# Minibinder variants against the Mesotoga S23 ribosomal protein

The target is the S23 ribosomal protein from Mesotoga, or possibly one domain of it. Its binding site is a helical surface that mixes acidic side chains with hydrophobic, polar and basic ones. The binder is a helical miniprotein of 86 residues.

Target sequence: MSFGFKNLEVWKVSKSFAKDVYELTSSFTSDEKFGLVAQLRRAAISVMSNIAEGAGRKHKKEFDHFLYLARGSLNEALAQLEISFEFGYLNRDQLDLIEKKAESINRMLWKLSKSLEKSEDR

Starting binder sequence: MAISKEEFIRRLERLQEASSKYLGGKEEYHELDKALIKADPDLRDDFIEVLEKVEKHAYKNDFRRLHQRASVLIIRARRYKEAAEQ

This is the structural model for those sequences.
């Protein structure tokens, strides 16, 4: 088995989410390039990287811990996307579309995490 | 403008009820976010503490949307507090 995390639907959607964040932030003003843009992109990448890292772990509770970290990164990205909208860098349609994708990721991470809690693996 | 701790708790209770219902809670989330933006500095820690209790409750009881909304509100509230302390 190699690259097992690439078969996870949630990882695929989180990769798409990160791409959307990069595309949206490419039009932000240059004075945000090293602030808001960098932080938002880092948070988006962290979602997918935490999923991948957890999927490579031997024990289910380690995997679940990385899913917790991924949910935290997703919430960080959401908070910053709201700030971006408030500053006028996103319009409402752009915010609504990316929030729907984030909701899908959150739902998948939650479902996966709860399934791991139901089964113990030593 | 700035609301009392008691009013914040009442608004948070409405978020809890609305978020446990199908497709609910977005308006209630935005009202709380506005309240955090305008929060009295003396009450900001109290608001964060109440939100943290709701976040924990939501996780324990499998209330996914409530958990996510509480988590995002905590992040935003902490940023407002951090900015005020500089």
């Amino acid at each position: 088995m190699s690259f097992g995390f690439k078969n996870l639907e949630v990882w695929k959607v989180s990769k798409s989410f990160a791409k959307d964040v990069y595309e949206l932030t490419s039009s932000f003003t240059s004075d945000e390039k090293f602030g808001l843009v960098a932080q938002l992109r880092r948070a988006a990448i962290s979602v997918m990287s935490n999923i991948a890292e957890g999927a490579g772990r031997k024990h289910k509770k380690e995997f679940d811990h990385f899913l917790y970290l991924a949910r935290g990164s997703l919430n960080e990205a959401l908070a910053q996307l709201e700030i971006s909208f408030e500053f006028g860098y996103l319009n409402r349609d752009q915010l609504d579309l990316i929030e729907k994708k984030a909701e899908s990721i959150n739902r998948m991470l939650w479902k996966l995490s709860k399934s791991l809690e139901k089964s113990e693996d030593r | 403008m700035a609301i009392s701790k008691e009013e914040f708790i009442r608004r948070l209770e409405r978020l809890q009820e609305a978020s446990s219902k199908y497709l609910g809670g977005k308006e209630e989330y935005h009202e709380l976010d506005k309240a955090l933006i305008k929060a009295d500095p003396d009450l900001r820690d109290d608001f964060i503490e109440v939100l943290e209790k709701v976040e924990k409750h939501a996780y324990k009881n499998d209330f996914r949307r409530l958990h996510q909304r509480a988590s995002v509100l905590i992040i935003r509230a902490r940023r407002y507090k951090e900015a005020a302390e500089q």

At the start, binder helix 4 makes most of the contacts, reaching target Asn75, Glu76, Ala79 and Glu86 as well as the stretch from Glu103 to Trp110. Binder helices 2 and 3 and the loop before helix 4 supply the rest.

All structures and changes in binding described here are computed predictions, not measurements. Each variant is made from and compared with the reference, meaning the best design so far, initially the starting binder.

## V72T

Binder Val72, in helix 4, rests against target Asn75 and Ala79. Threonine keeps its branched shape but exchanges a methyl group for a hydroxyl. The edit is predicted to be severely damaging, and the variant cannot be placed reliably on the target. A likely reason is that the hydroxyl loses water in a snug, nonpolar contact without gaining a partner.

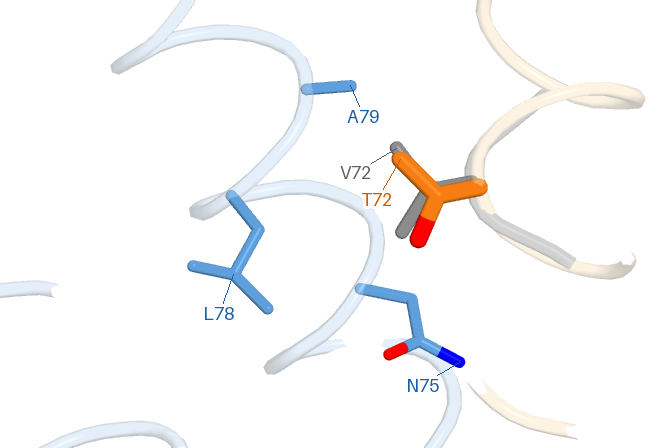
V72T laid onto the reference pose, with the old side chain in gray, the new one in orange and target Asn75, Leu78 and Ala79 in blue. These views use one predicted model apiece and draw its polar contacts as dashes; some don't hold up in repeat predictions, and the text doesn't count them.

## R79N

Further along helix 4, asparagine replaces binder Arg79, which forms a salt bridge with target Glu76. The prediction is a strongly damaging change, with no dependable bound arrangement. Loss of the salt bridge may contribute, as may asparagine's poor fit to helices.

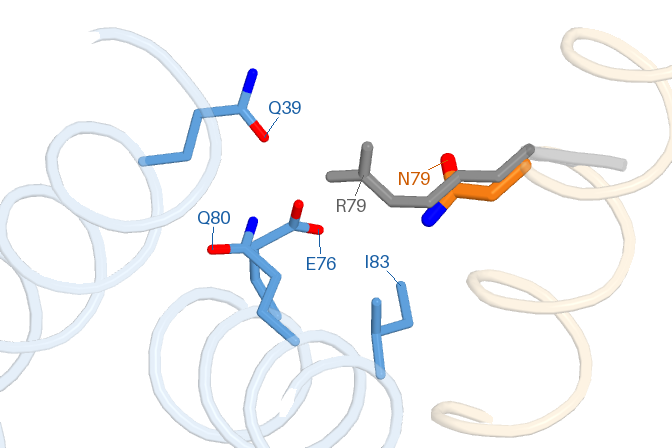
R79N overlaid on the reference pose, with target Gln39, Glu76, Gln80 and Ile83.

## R64N

Binder Arg64 opens helix 4, where it pairs with target Glu103, hydrogen-bonds to Asn106 and lies against Asn106, Trp110 and the like-charged Arg107. Shortening it to asparagine is predicted to be highly damaging. How this variant would sit is uncertain, but the small amide probably cannot span the surface that arginine covers.

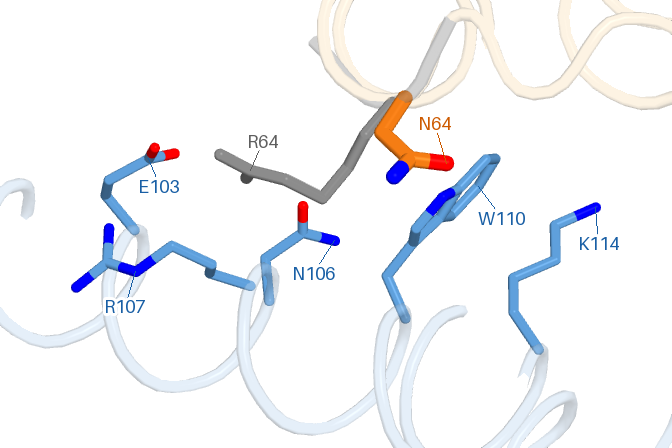
R64N placed on the reference pose, among target Glu103, Asn106, Arg107 and Trp110.

## R64L

This variant puts leucine in place of the same binder Arg64, offering a nonpolar side chain to target Glu103, Asn106, Arg107 and Trp110. The predicted effect is damaging, though less so than with asparagine, and again no trustworthy pose emerges. Leucine may preserve the helix and some packing while giving up the polar bonds.

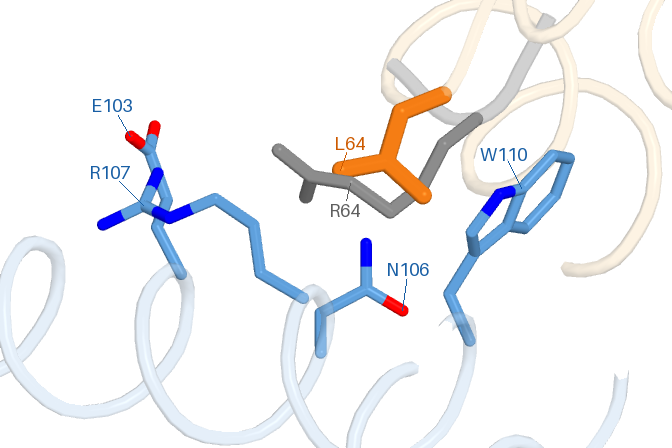
R64L beside target Glu103, Asn106, Arg107 and Trp110.

## I75K

Binder Ile75 in helix 4, which leans on target Asn75 and Glu76, becomes lysine. This is predicted to be very damaging, and the binding geometry is left unresolved. Although lysine could in principle pair with target Glu76, a flexible, charged chain is probably a poor substitute for compact hydrophobic packing.

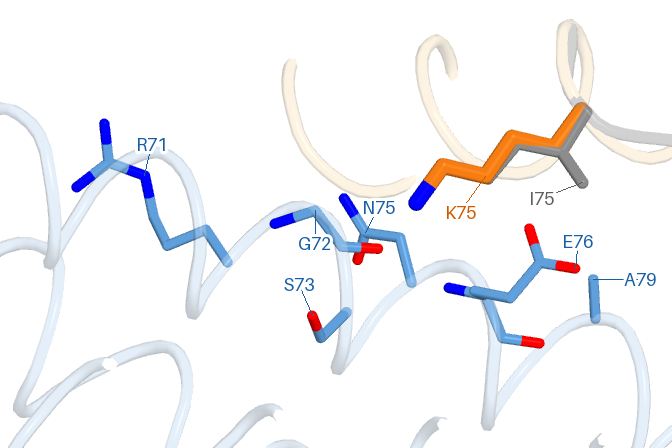
I75K superimposed on the reference pose, near target Asn75, Glu76 and Ala79.

## R76I

Binder Arg76, in helix 4, hydrogen-bonds to the backbone of target Ala79 and forms a salt bridge with Glu86. Isoleucine here is predicted to be advantageous, and the variant becomes the reference.

The new side chain nestles against target Ala79, Glu82 and Ile83, which suggests that this patch rewards nonpolar packing more than a salt bridge. Nearby, binder Ser71 gains contact with target Asn75, and binder Val72 with target Leu78. Binder Asp62 trades its hydrogen bond to target Trp110 for a salt bridge with target Lys114, while binder Arg64 loses its hydrogen bond to target Asn106.

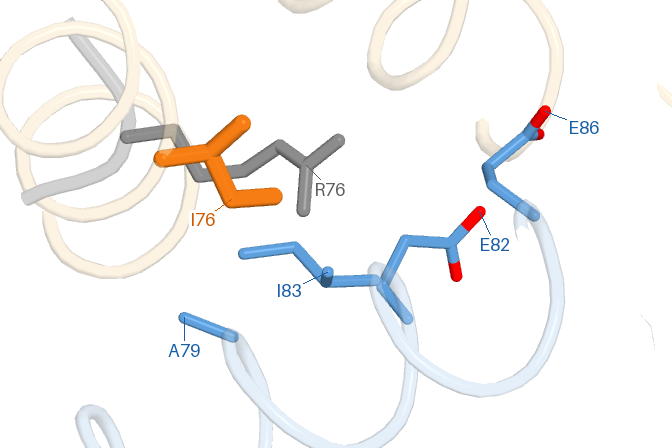
R76I with target Ala79, Glu82, Ile83 and Glu86.

## I37S

Serine replaces binder Ile37, a helix 2 residue with no consistent target contact in this reference. The edit is predicted to be severely damaging and yields no reliable complex. Direct contacts do not explain this; the isoleucine may help hold the binder's own helices together.

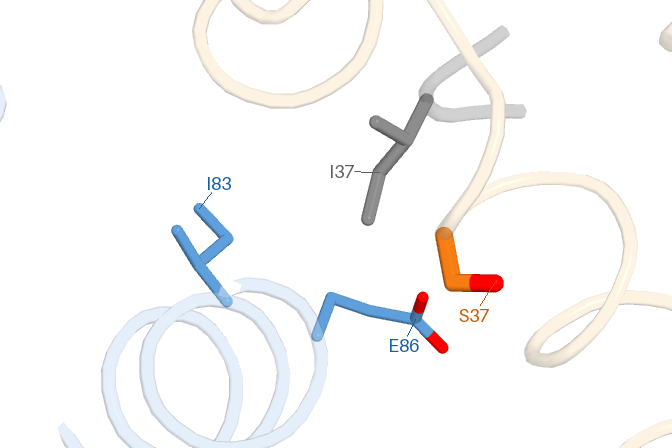
I37S laid onto the reference pose, near target Ile83 and Glu86.

## F63E

Binder Phe63, in the loop before helix 4, only grazes target Trp110. Changing it to glutamate is predicted to be advantageous, so F63E joins R76I in the reference. The glutamate is just as peripheral, but neighbouring binder Asp62 regains its hydrogen bond to target Trp110. The benefit may be indirect, arising from how the loop settles.

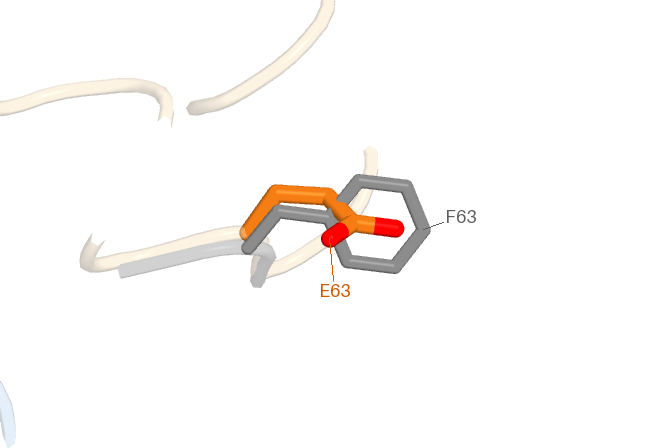
F63E, with no target residue near enough to be drawn.

## R79T

In the current reference, binder Arg79 hydrogen-bonds to target Gln39 and lies against Ile83. Threonine is predicted to be tolerated, with no clear gain, so arginine stays. The shorter residue keeps the contact with target Ile83 and drops the hydrogen bond. The contrast with R79N could reflect better packing by a branched side chain, or a reference that now depends less on this position.

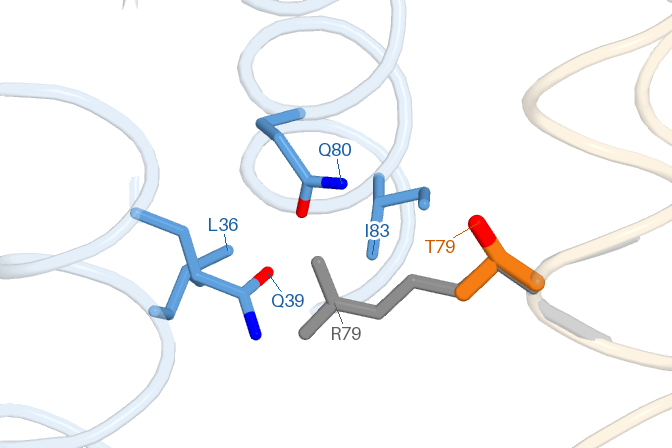
R79T with target Leu36, Gln39, Gln80 and Ile83.

## I75T

Binder Ile75, now touching target Asn75, Glu76 and Ala79, is changed to threonine. The edit is damaging in the prediction and is not kept. Threonine still reaches target Glu76 and Ala79 but loses Asn75. Together with I75K, this suggests that the position needs hydrophobic bulk.

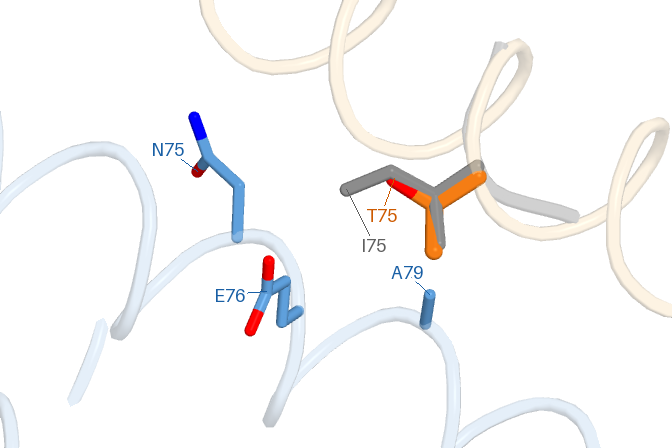
I75T against target Asn75, Glu76 and Ala79.

## D33V

Valine replaces binder Asp33, which holds a negative charge on helix 2 close to that of target Glu82. The predicted outcome is advantageous, and D33V is carried forward with R76I and F63E.

Valine sits against target Glu82, which gains a hydrogen bond from binder Tyr29 and loses its contact with binder Ile76. Binder Lys34 also comes to rest on target Glu86. Removing the repulsion probably lets helix 2 settle onto this acidic stretch.

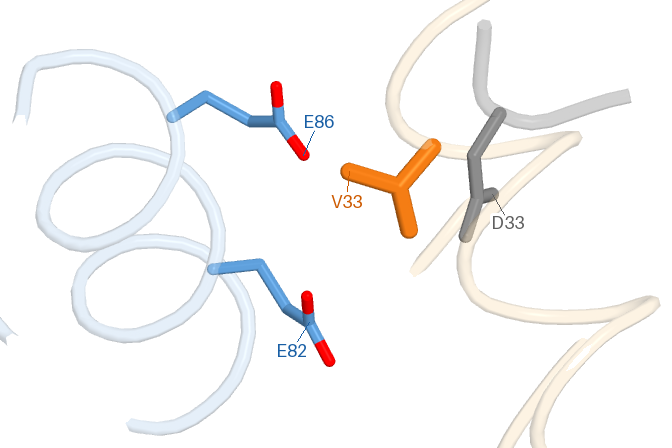
D33V next to target Glu82 and Glu86.

## R64E

Binder Arg64 now lies against target Asn106, Trp110 and the like-charged Arg107, without its initial salt bridge. Reversing its charge with glutamate is predicted to be tolerated, and the reference is unchanged.

Glutamate keeps contact with target Arg107 and Trp110 and hydrogen-bonds to Asn106, partly through backbone. A fairly long polar side chain may matter more than the sign of its charge. However, asparagine and leucine were tried on an earlier reference, so the comparison is imperfect.

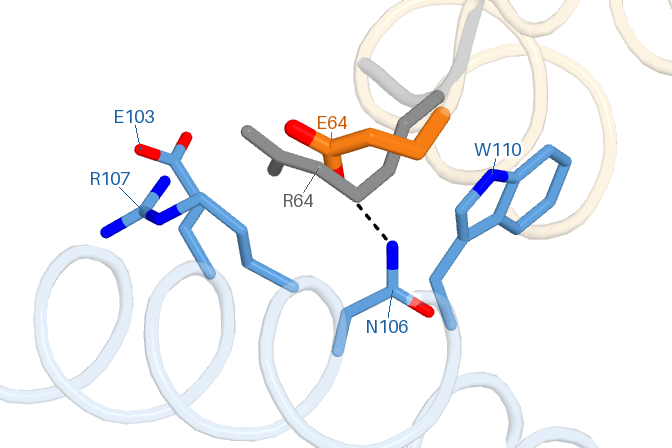
R64E among target Glu103, Asn106, Arg107 and Trp110.

## I37L

Binder Ile37, which in this reference touches target Glu86, becomes its isomer leucine. The swap is predicted to be neutral and is not adopted. Leucine makes the same contact. Set beside I37S, this suggests that hydrophobic bulk matters here more than exact branching.

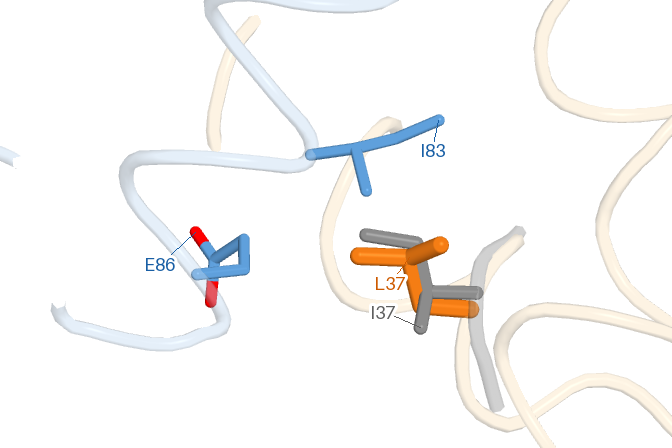
I37L near target Ile83 and Glu86.

## Y22G

Binder Tyr22 lies in a loop and has no lasting contact with the target. Removing its side chain with glycine is predicted to be tolerated, though it brings no advantage and tyrosine stays. Glycine makes no steady contact either, so the position probably contributes little to the interface.

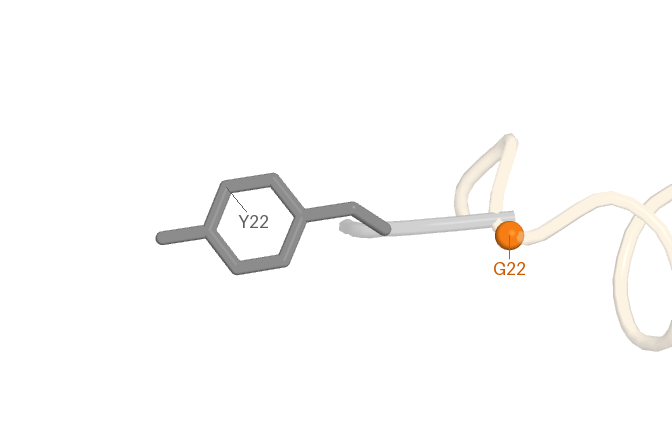
Y22G, with no target residue within drawing range.

## K34S

This edit shortens binder Lys34, which rests on target Glu86 from helix 2, to serine. Predicted binding is essentially unchanged, and the reference keeps lysine. Serine only brushes target Glu86, while binder His30 gains packing against target Arg92. Either the lysine contact is worth little or the new one offsets its loss.

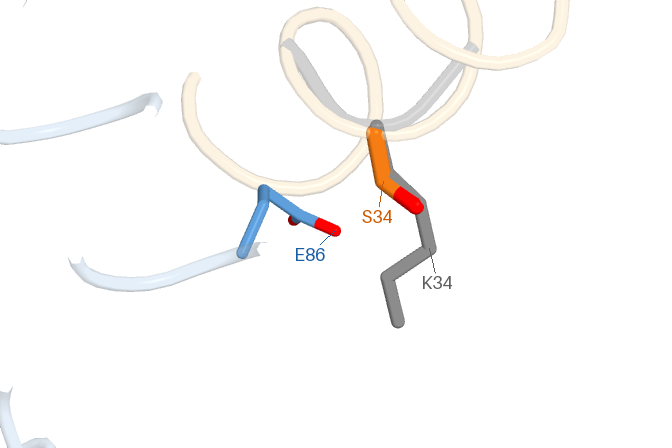
K34S beside target Glu86.

## V33Y

Binder Val33, seated against target Glu82, is enlarged to tyrosine. This is predicted to be strongly damaging, so valine stays.

Tyrosine touches target Glu82 and Glu86 and hydrogen-bonds to the Glu82 backbone. However, binder His30 loses its hydrogen bond to target Glu82, and binder Lys34 loses its contact with target Glu86. The ring probably crowds its neighbours off the surface, costing more than its own contacts provide.

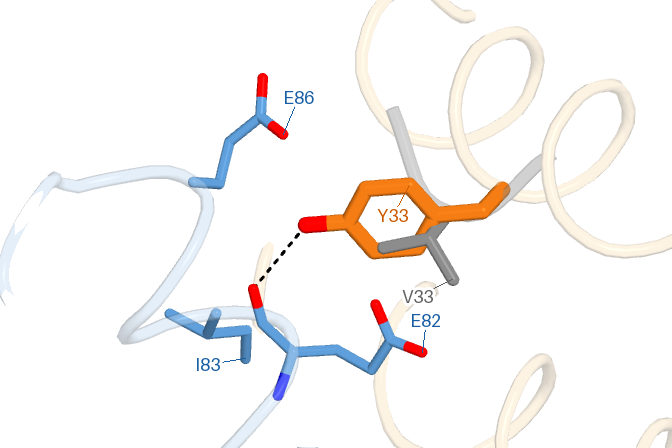
V33Y with target Glu82, Ile83 and Glu86.

## I76E

Glutamate replaces binder Ile76, whose contact in this reference is target Ala79. A damaging effect is predicted, and isoleucine is retained. Glutamate reaches both target Ala79 and Ile83, but its charge is probably ill suited to these nonpolar residues and to nearby target Glu82.

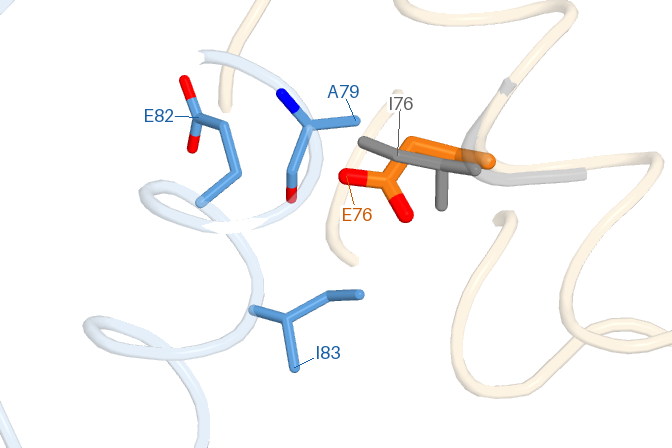
I76E against target Ala79, Glu82 and Ile83.

## H30R

Binder His30, in helix 2, hydrogen-bonds to target Glu82, Arg92 and Glu99. Arginine in its place is predicted to be tolerated, without displacing the reference. It forms salt bridges with target Asp96 and Glu99 and lies along Leu95, but also brings positive charge near target Arg92. The new attractions may roughly balance that repulsion and the lost hydrogen bonds.

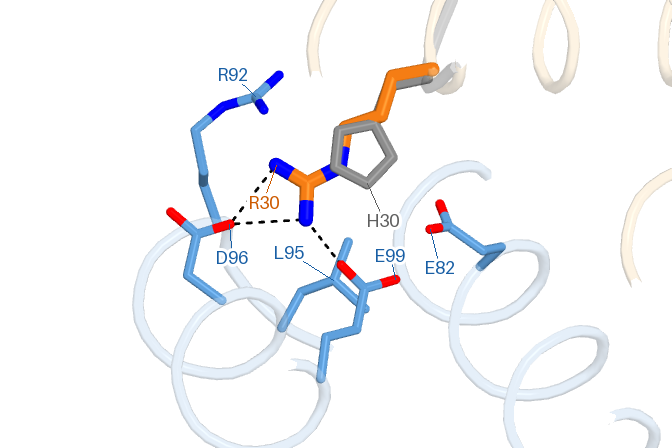
H30R among target Glu82, Arg92, Leu95, Asp96 and Glu99.

## H30Y

The same binder His30, bonded to target Glu82, Arg92 and Glu99, becomes tyrosine. The prediction shows no appreciable change, and histidine stays. Tyrosine keeps a hydrogen bond to target Glu99 and lies across Glu82, Arg92, Leu95 and Glu99. Broader packing seems to make up for the polar bonds it gives up.

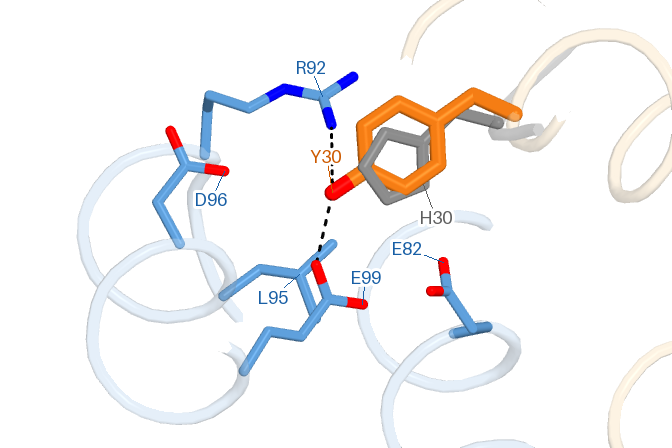
H30Y with target Glu82, Arg92, Leu95, Asp96 and Glu99.

## R76I, F63E and D33V together

The best design overall carries R76I, F63E and D33V. Its predicted binding is far better than that of the starting binder, and its interface is modelled with confidence.

Final binder sequence: MAISKEEFIRRLERLQEASSKYLGGKEEYHELVKALIKADPDLRDDFIEVLEKVEKHAYKNDERRLHQRASVLIIIARRYKEAAEQ

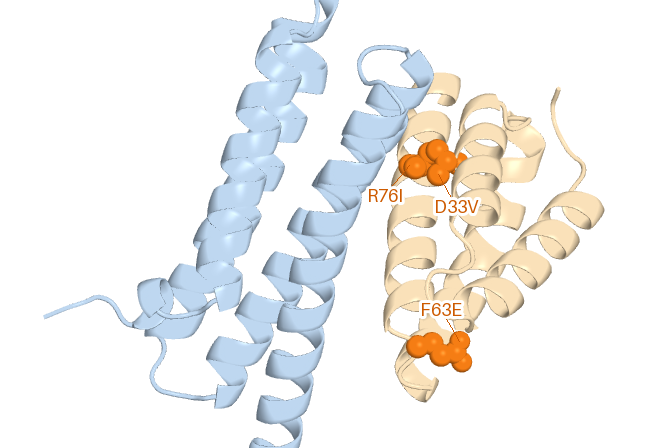
The whole final complex, with the target in pale blue, the binder in pale orange and the side chains changed by R76I, F63E and D33V as orange spheres.

## What this target wants from a binder

The predictions favor a hydrophobic face on binder helix 4, with Val72, Ile75 and Ile76 covering the target around Asn75, Leu78 and Ala79. Each polar or charged residue compared at these positions fares worse, even an arginine that makes a salt bridge.

On binder helix 2, they favor a small nonpolar residue at position 33, facing target Glu82, and a bulky aliphatic one at 37. Binder position 30 accepts histidine, arginine or tyrosine, all of which reach target Glu99. Binder positions 34 and 22 tolerate much smaller residues.

Around target Trp110, the modelled interface uses binder Tyr59, Asp62, Arg64 and His67, of which only Arg64 was varied. Arginine or glutamate suits binder position 64, and glutamate is preferred to phenylalanine at 63. Toward the other end of helix 4, binder position 79 accepts arginine or threonine.

The predictions argue against polar groups in the hydrophobic face, an acid or a large ring at binder position 33, and serine at 37. At least in the starting binder, they also disfavor asparagine at 64 or 79 and leucine at 64.